# Reshaping a minibinder against a bacterial DUF2750 domain-containing protein

Target, a bacterial DUF2750 domain-containing protein: MDKGFESSPEFKAMIKKSARDRYIYSVKRIADWEEAWSLKLNDGFVTTSDKEGNLSMPIWPFKEYAMKCIGDEWEDCKTQKIHLNTLLEEILTNLSEEGTYVVVFKVPEDPEFARVSADDFKNNLLYECS

Starting minibinder: SKESKEEKYEKEAKRAKALLEAAKKAKDEETLKAYIAKAKKKIKGFGLEDGLMVVPGSPLKPMVLAWKKAVNKLEAILKARQ

A model of the two together, with the target as the first chain:
């Protein structure tokens, strides 16, 4: 069983925070730890849609947050670490070119989540790293 | 005689490009707006839902992206003409 970060006061507090607070936290932690997490299926990163055809790539600051989303809904997915330089130089650039958004720190039972353009997310990360 | 989903999605992606090219030739604002509305109605017809996972490598993804790209480009053209 898990006893590390998932049991920590930080983890328990953050999953209950607002989407805005989870976004701010995520940018700071991704910049600080120089890594982010997403989900893979069939050797590709997962995206989600909305009713209007907007696509989004989910991103989390720590593995354990991403693992909470695997649950029943995304059972076959695996967590995947993304190094910050790969995120900034490759992934966010590609998402921007295709018009795919980023959804940051989604939690399963909260319908509210931060969805931002790839360019805005990249700029926020670069500012935090400056 | 029934097409596979993959073939149908590829045809729809090609139709998005054709619509974009036809709409670029529109000489008046109302015709351009009609093309934009048609493309948005097409996207609604795909049956997408909030939070729906798009499997990597699925032909659904390039089809959806092609139609969204067409809408986004035409909306930019419309805005530039205003």
């Amino acid at each position: 069983m898990d006893k590390g970060f998932e049991s920590s006061p930080e983890f328990k507090a953050m999953i209950k925070k607002s989407a805005r607070d989870r976004y701010i936290y995520s940018v700071k932690r991704i910049a600080d730890w120089e890594e982010a997490w997403s989900l893979k299926l069939n050797d590709g990163f997962v995206t989600t849609s909305d009713k209007e055809g907007n696509l989004s790539m989910p991103i989390w600051p720590f593995k354990e947050y991403a693992m909470k989303c695997i649950g029943d809904e995304w059972e076959d997915c695996k967590t995947q670490k993304i190094h910050l330089n790969t995120l900034l130089e490759e992934i966010l650039t590609n998402l921007s070119e295709e018009g795919t958004y980023v959804v940051v720190f989604k939690v399963p039972e909260d319908p509210e989540f931060a969805r931002v353009s790839a360019d805005d997310f990249k700029n926020n990360l670069l500012y935090e790293c400056s | 005689s029934k097409e596979s989903k993959e073939e149908k999605y590829e045809k729809e992606a090609k139709r998005a490009k054709a619509l974009l090219e036809a709409a670029k030739k529109a000489k008046d604002e109302e015709t351009l707006k009609a093309y934009i509305a048609k493309a948005k109605k097409k996207i609604k017809g795909f049956g997408l839902e909030d939070g729906l996972m798009v499997v990597p490598g699925s032909p659904l993804k390039p089809m959806v992206l092609a139609w969204k790209k067409a809408v986004n480009k035409l909306e930019a053209i419309l805005k530039a003409r205003q």

All structures here were predicted, and every binding outcome was computed from them rather than measured.

## Around the target's D50–N54 loop

The first variant made the binder substitutions D50->E, V64->I and K68->R, and was predicted to strengthen binding. On binder helix 3, the larger I64 still rested against target G53 and L55. R68 kept the lysine's hydrogen bonds to target N54 and the target E52 backbone, and added packing against N54. Binder residue 50 left target K51 for target D50, despite their like charges, while binder L48 settled against K51.

Binder E49 lost a backbone hydrogen bond to target S49, and binder K61 lost its salt bridge to target E98. Fuller packing may have outweighed these losses, though no single substitution could be credited. This variant became the template, the design on which further changes were made.

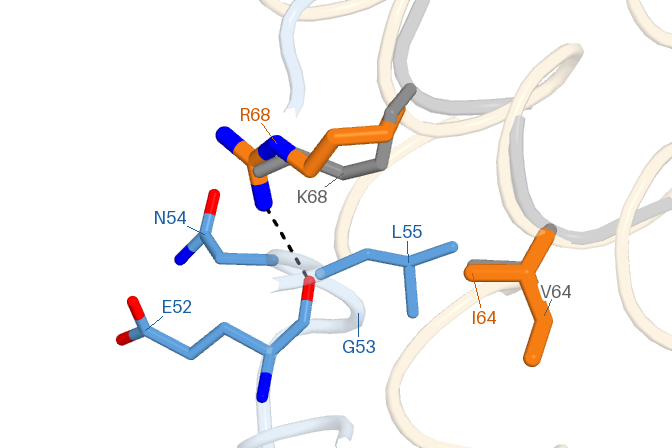
K68->R and V64->I are shown beside target E52, G53, N54 and L55, with old side chains gray, new ones orange and target residues blue. Only one of the repeated predictions is pictured each time, with dashes for its possible hydrogen bonds; the text follows the consensus of the predictions, so the two can differ.

I43->V, in binder helix 2, was expected to hurt binding severely. Isoleucine had leaned against target E52, and with valine the binder could not be placed reliably. Valine is just one carbon smaller, which suggested that the isoleucine's reach mattered, either at the target loop or within the binder's own fold.

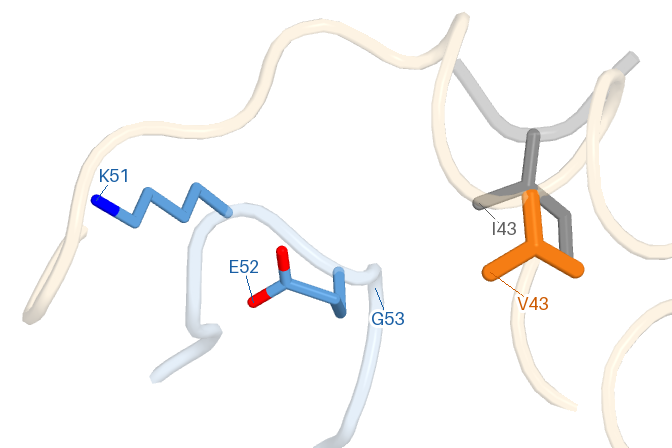
Binder I43->V appears with target K51, E52 and G53.

The calculation strongly disfavored E50->Y. Tyrosine removed the close approach of like charges, kept the packing against target D50 and also reached target F113. These changes looked helpful, so the contacts did not explain the result.

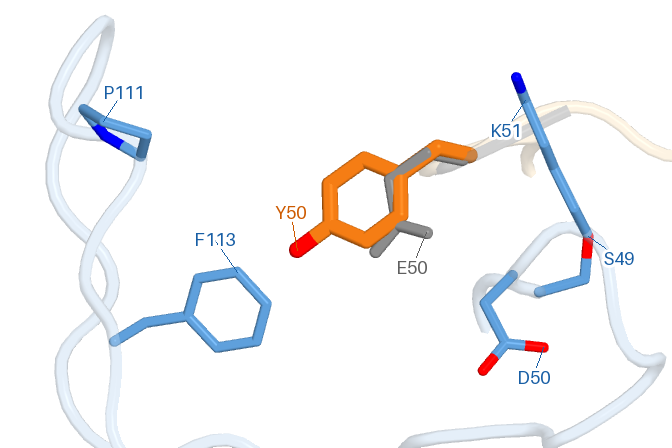
Target S49, D50, K51, P111 and F113 are drawn around binder E50->Y.

Combining E50->Y with G51->N and P56->F was predicted to weaken binding greatly. In the template, binder G51 formed a backbone hydrogen bond with target S49, and P56 lay against target L41 and G44. The variant had no dependable binding pose. Larger side chains might have crowded the paired strands, but the tyrosine had already been costly alone.

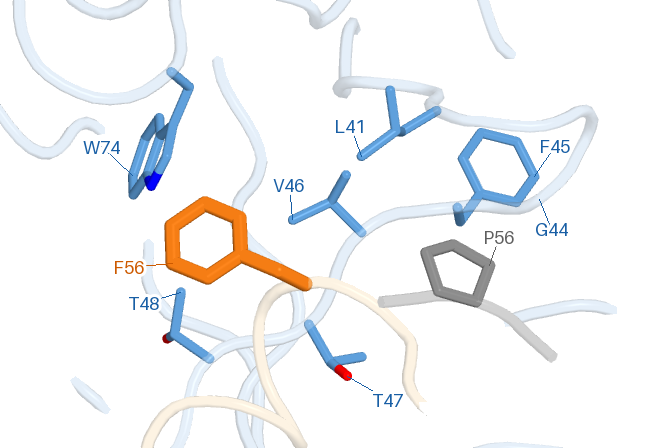
P56->F is shown near target L41, G44, F45 and V46, with the variant laid onto the template's pose.

## The binder's strand and its flanking helices

A variant carrying M53->I, I64->L and R68->A was expected to hurt binding. On the binder strand, M53 had touched target L41, V46 and W74, whereas the branched isoleucine met target E73 and W74. L64 and A68 only grazed the target around G53, and alanine could not supply the arginine's hydrogen bonds. The salt bridge from binder K61 to target E98 returned, apparently without making up for the looser fit.

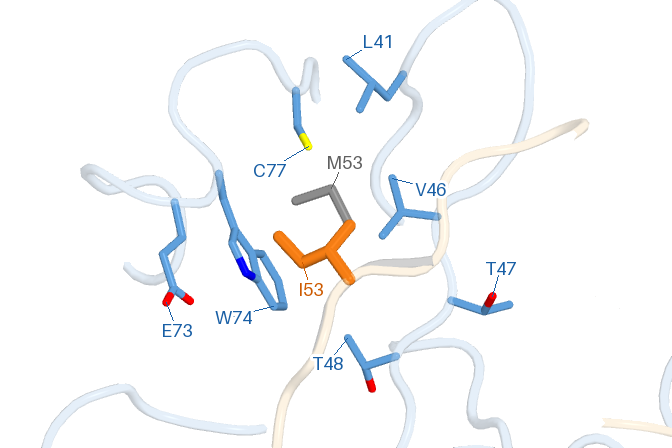
Binder M53->I is drawn among target L41, V46, E73 and W74.

I43->Y alone was strongly disfavored by the calculation. The ring still packed against target E52, but binder R68 lost its hydrogen bond to target N54. Since both a smaller and a larger residue had fared poorly, position 43 seemed to require a particular shape.

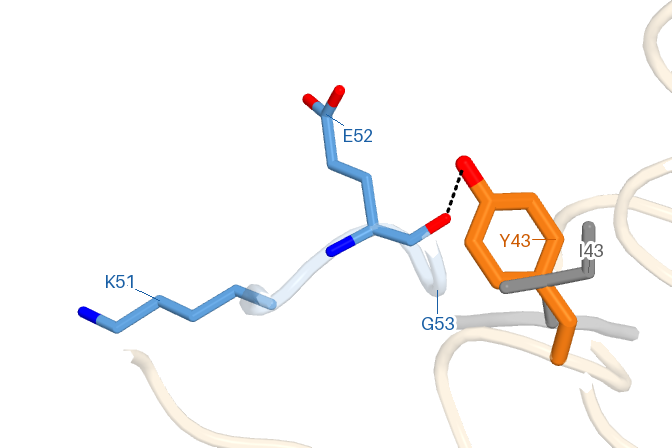
Binder I43->Y is shown alongside target K51, E52 and G53.

Together, I43->K, M53->L and K61->I were predicted to weaken binding sharply. The original residues had contacted target E52, the L41/V46/W74 patch and L55, respectively. A lysine near target E52 might seem an attractive charge match, but the modelled complex was too uncertain to support that pairing or to single out a harmful substitution.

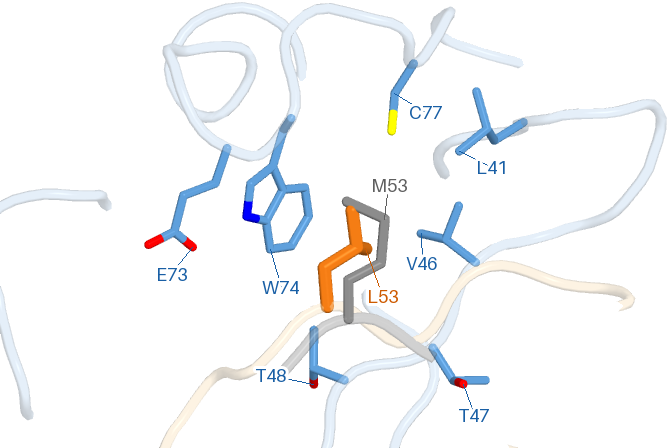
Target L41, V46, E73 and W74 frame binder M53->L.

The combination of E50->Y, P56->I and K61->F was expected to hurt considerably. It put larger hydrophobic groups where binder P56 had met target L41 and G44 and where binder K61 had met target L55. No trustworthy pose emerged, and the presence of Y50 left the effects of the other substitutions unresolved.

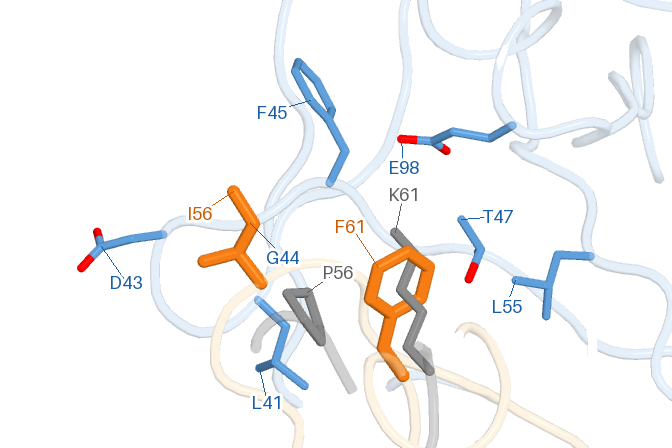
Binder P56->I and K61->F appear with target L41, G44, F45, L55 and E98.

Much weaker binding was predicted for M53->L, I64->L and R68->Y. The template used these positions to cover the target's L41/V46/W74 patch and to hold its E52–L55 stretch, while the variant's placement was uncertain. Leucine preserves hydrophobicity but changes shape, and tyrosine lacks arginine's charge and flexibility, so either region could have suffered.

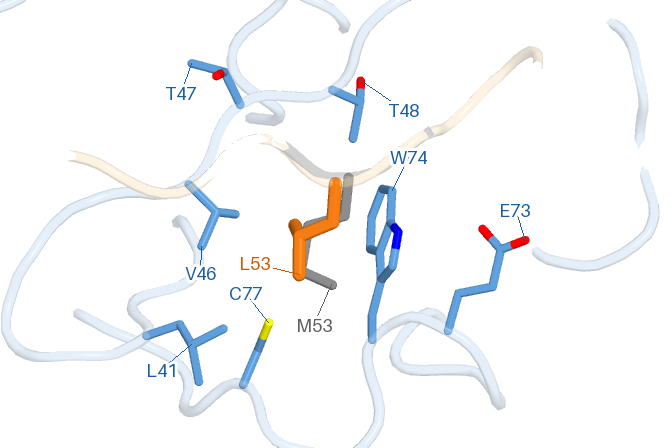
Binder M53->L is shown near target L41, V46, T48 and W74.

The calculation heavily disfavored I43->L, E49->Q and R68->L as a set. Binder Q49 gained a backbone hydrogen bond to target S49, but L43 merely brushed target E52 and G53. L68 still touched target G53 without the arginine's hydrogen bonds, and binder L48 lost its packing against target K51. A looser grip on the target loop was the likely cost.

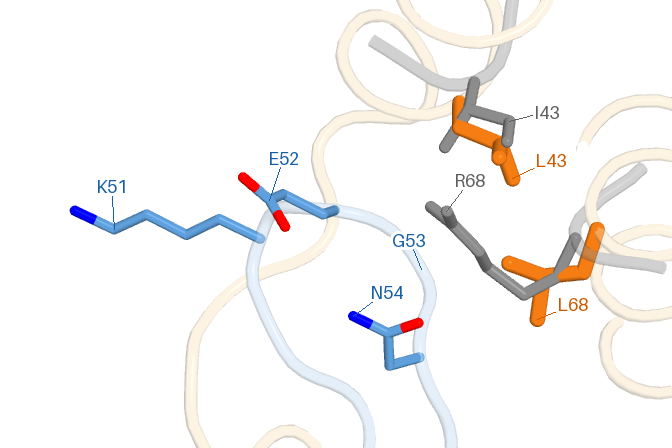
Binder R68->L and I43->L are drawn with target K51, E52, G53 and N54.

E50->Y, G51->S and V55->W were expected to hurt binding badly. Binder G51 had paired with the backbone of target S49, while V55 had only skimmed target N42. Tryptophan offered more surface for packing, but the prediction gave no reliable arrangement in which to assess it. Y50 again prevented a separate judgment of the strand substitutions.

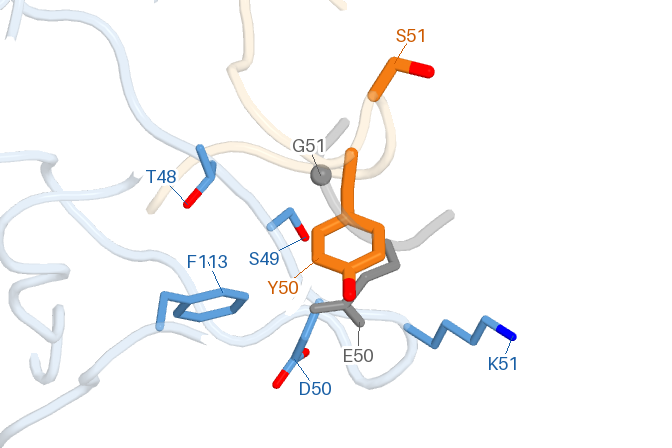
Binder E50->Y and G51->S appear beside target T48, S49, D50, K51 and F113.

## The junction between the binder's strand and helix 3

P62->F was predicted to strengthen binding. Neither residue made a consistent contact with the target, although binder E50 gained packing against target K51. Proline restricts the backbone and lacks an amide hydrogen, so replacing it may have adjusted helix 3 or improved packing within the binder. The benefit appeared indirect, and F62 joined the template.

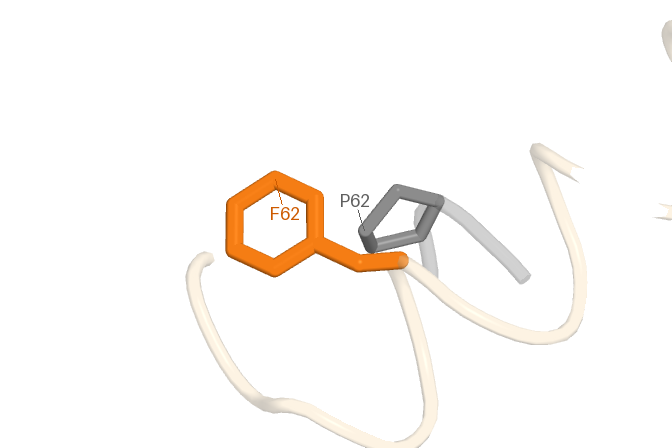
Binder P62->F is shown with no target residue close enough to be drawn.

The calculation favored E10->L, P56->M and K61->Q. Proline 56 had packed against target L41, G44, F45 and V46. Methionine formed a backbone-to-backbone hydrogen bond with target F45 and packed against target F45, T47 and M57. Unlike proline, it has a backbone NH to donate, which plausibly extended the strand pairing.

Nearby, binder V54 added a hydrogen bond to target T47 and packing against target L55, and binder V55 met target G44. The like charges of binder E50 and target D50 were no longer close. Binder Q61 only lightly touched target L55 and E98, and position 10 had no persistent target contact before or after. M56 offered the clearest explanation but was not tested alone. All three substitutions entered the template.

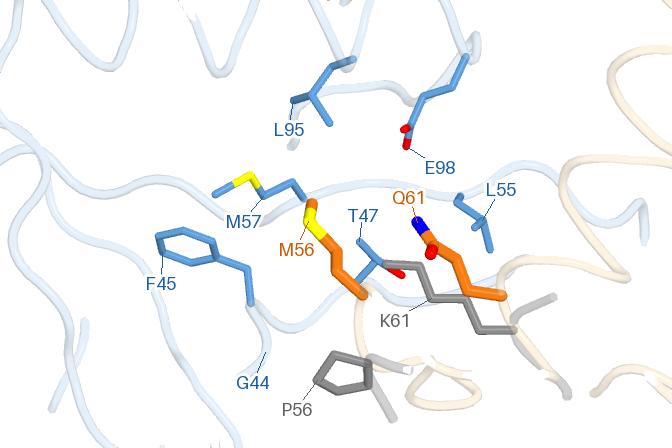
Binder P56->M and K61->Q are drawn among target F45, T47, L55, M57 and E98.

## The loops at either end of the binder's strand

E50->P, R68->G and K69->L were predicted to weaken binding markedly. Binder P50 packed against target K51 instead of D50, and binder L48 lost its own contact with K51. Glycine gave up the arginine's hold on target E52, G53 and N54, and may also have destabilized helix 3. Position 69 lost only a glancing contact with target E97.

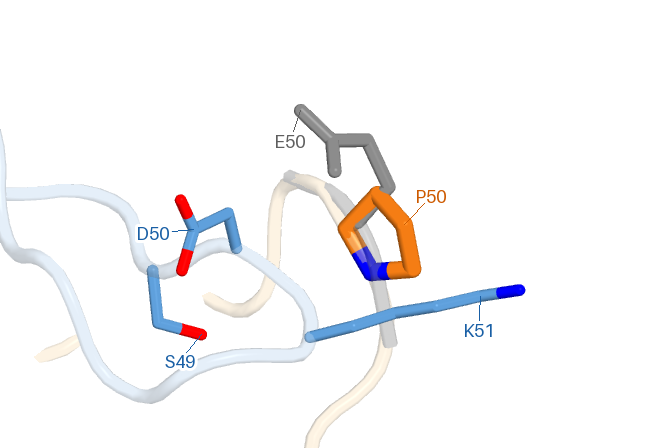
Target S49, D50 and K51 are shown beside binder E50->P.

A variant with E50->H, L52->I and M53->Y was strongly disfavored by the calculation. Binder Y53 still covered target L41, V46 and W74, but H50 made no steady contact, and both G51 and I52 lacked the template's backbone hydrogen bonds to target S49. Binder E49 replaced L48 against target K51, and binder Q61 gained a hydrogen bond to target E98. These gains apparently could not offset the frayed strand pairing.

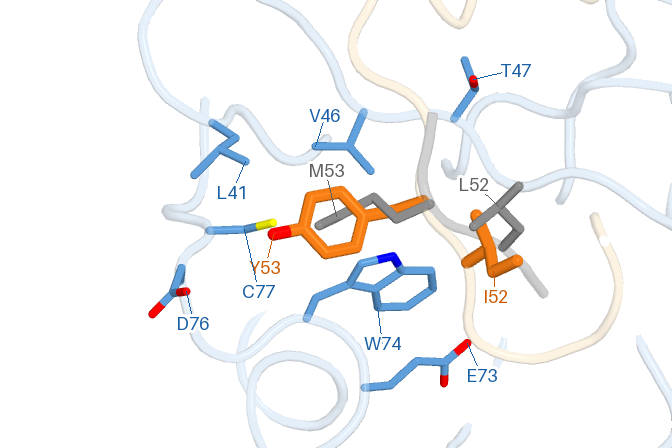
Binder M53->Y and L52->I appear with target L41, V46, T47 and W74.

Introducing I43->K, E50->H and V55->F was expected to hurt greatly. In the template, I43 had rested against target E52, E50 against target D50, and V55 against target L41 and G44. The variant could not be positioned with confidence. The outcome matched earlier results at positions 43 and 50, so it said little about phenylalanine itself.

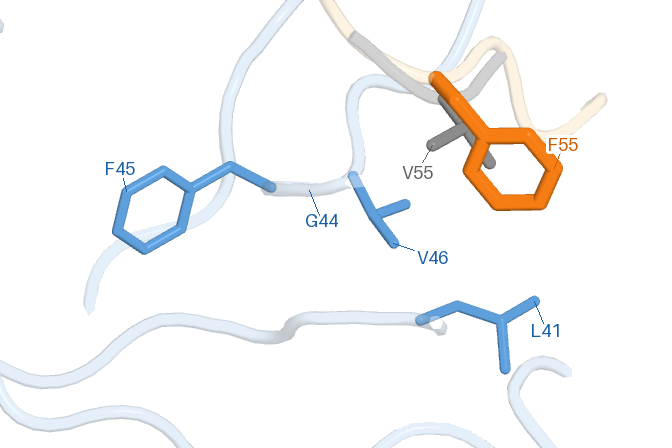
Binder V55->F is drawn near target L41, G44, F45 and V46.

L48->I, M56->L and R68->K were predicted to weaken binding substantially. Binder L56 kept the backbone hydrogen bond to target F45 but no longer reached target M57. Residue 48 shifted from target K51 to G53, and binder I43 lost its packing against target E52. K68 preserved the arginine's contacts, while binder E50 and Q61 gained hydrogen bonds to the target K51 backbone and target E98, respectively. Lost packing therefore seemed the likelier cause, even though every substitution was chemically conservative.

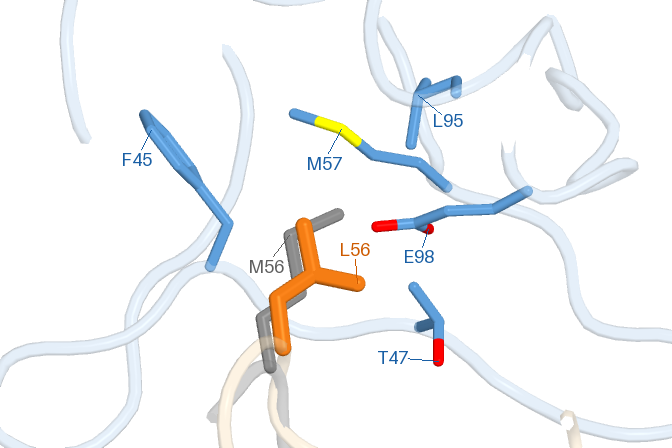
Target F45, T47, M57, L95 and E98 are drawn around binder M56->L.

## The interface as a whole

The best design carried E10->L, D50->E, P56->M, K61->Q, P62->F, V64->I and K68->R. It was predicted to bind far more strongly than the starting design, and its interface was modelled with confidence.

Final minibinder: SKESKEEKYLKEAKRAKALLEAAKKAKDEETLKAYIAKAKKKIKGFGLEEGLMVVMGSPLQFMILAWRKAVNKLEAILKARQ

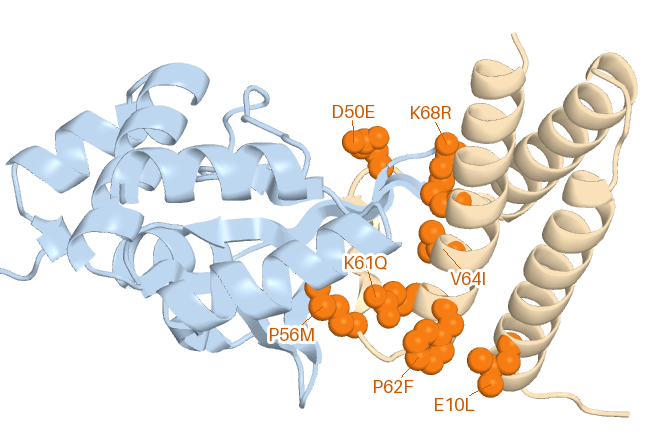
The final complex shows the target in pale blue and the binder in pale orange, with side chains that differ from the start as orange spheres.

The predictions favored a binder that paired its backbone with the target's strand: G51 and L52 with target S49, V54 with target T47, and M56 with target F45. Hydrophobic side chains lined this pairing, with M53 on the target's L41/V46/W74 patch and V55 against target L41 and G44. At position 56, the favored design had a long, flexible methionine that reached target M57.

Around the target's D50–N54 loop, the calculation preferred isoleucine at binder position 43 to valine or tyrosine, and glutamate at 50 to tyrosine. Favored designs also placed L48 against target K51, hydrophobic I64 and L65 against target L55, and a long hydrogen-bond donor at 68 beside target E52 and N54. Away from direct contact, phenylalanine was preferred to proline at binder position 62.

The predictions argued against variants that broke the backbone pairing at target S49, removed the donor side chain at binder position 68, or traded fitted packing for scattered polar contacts. Those lessons came from combined substitutions, so they were less certain than the single-substitution results at positions 43, 50 and 62.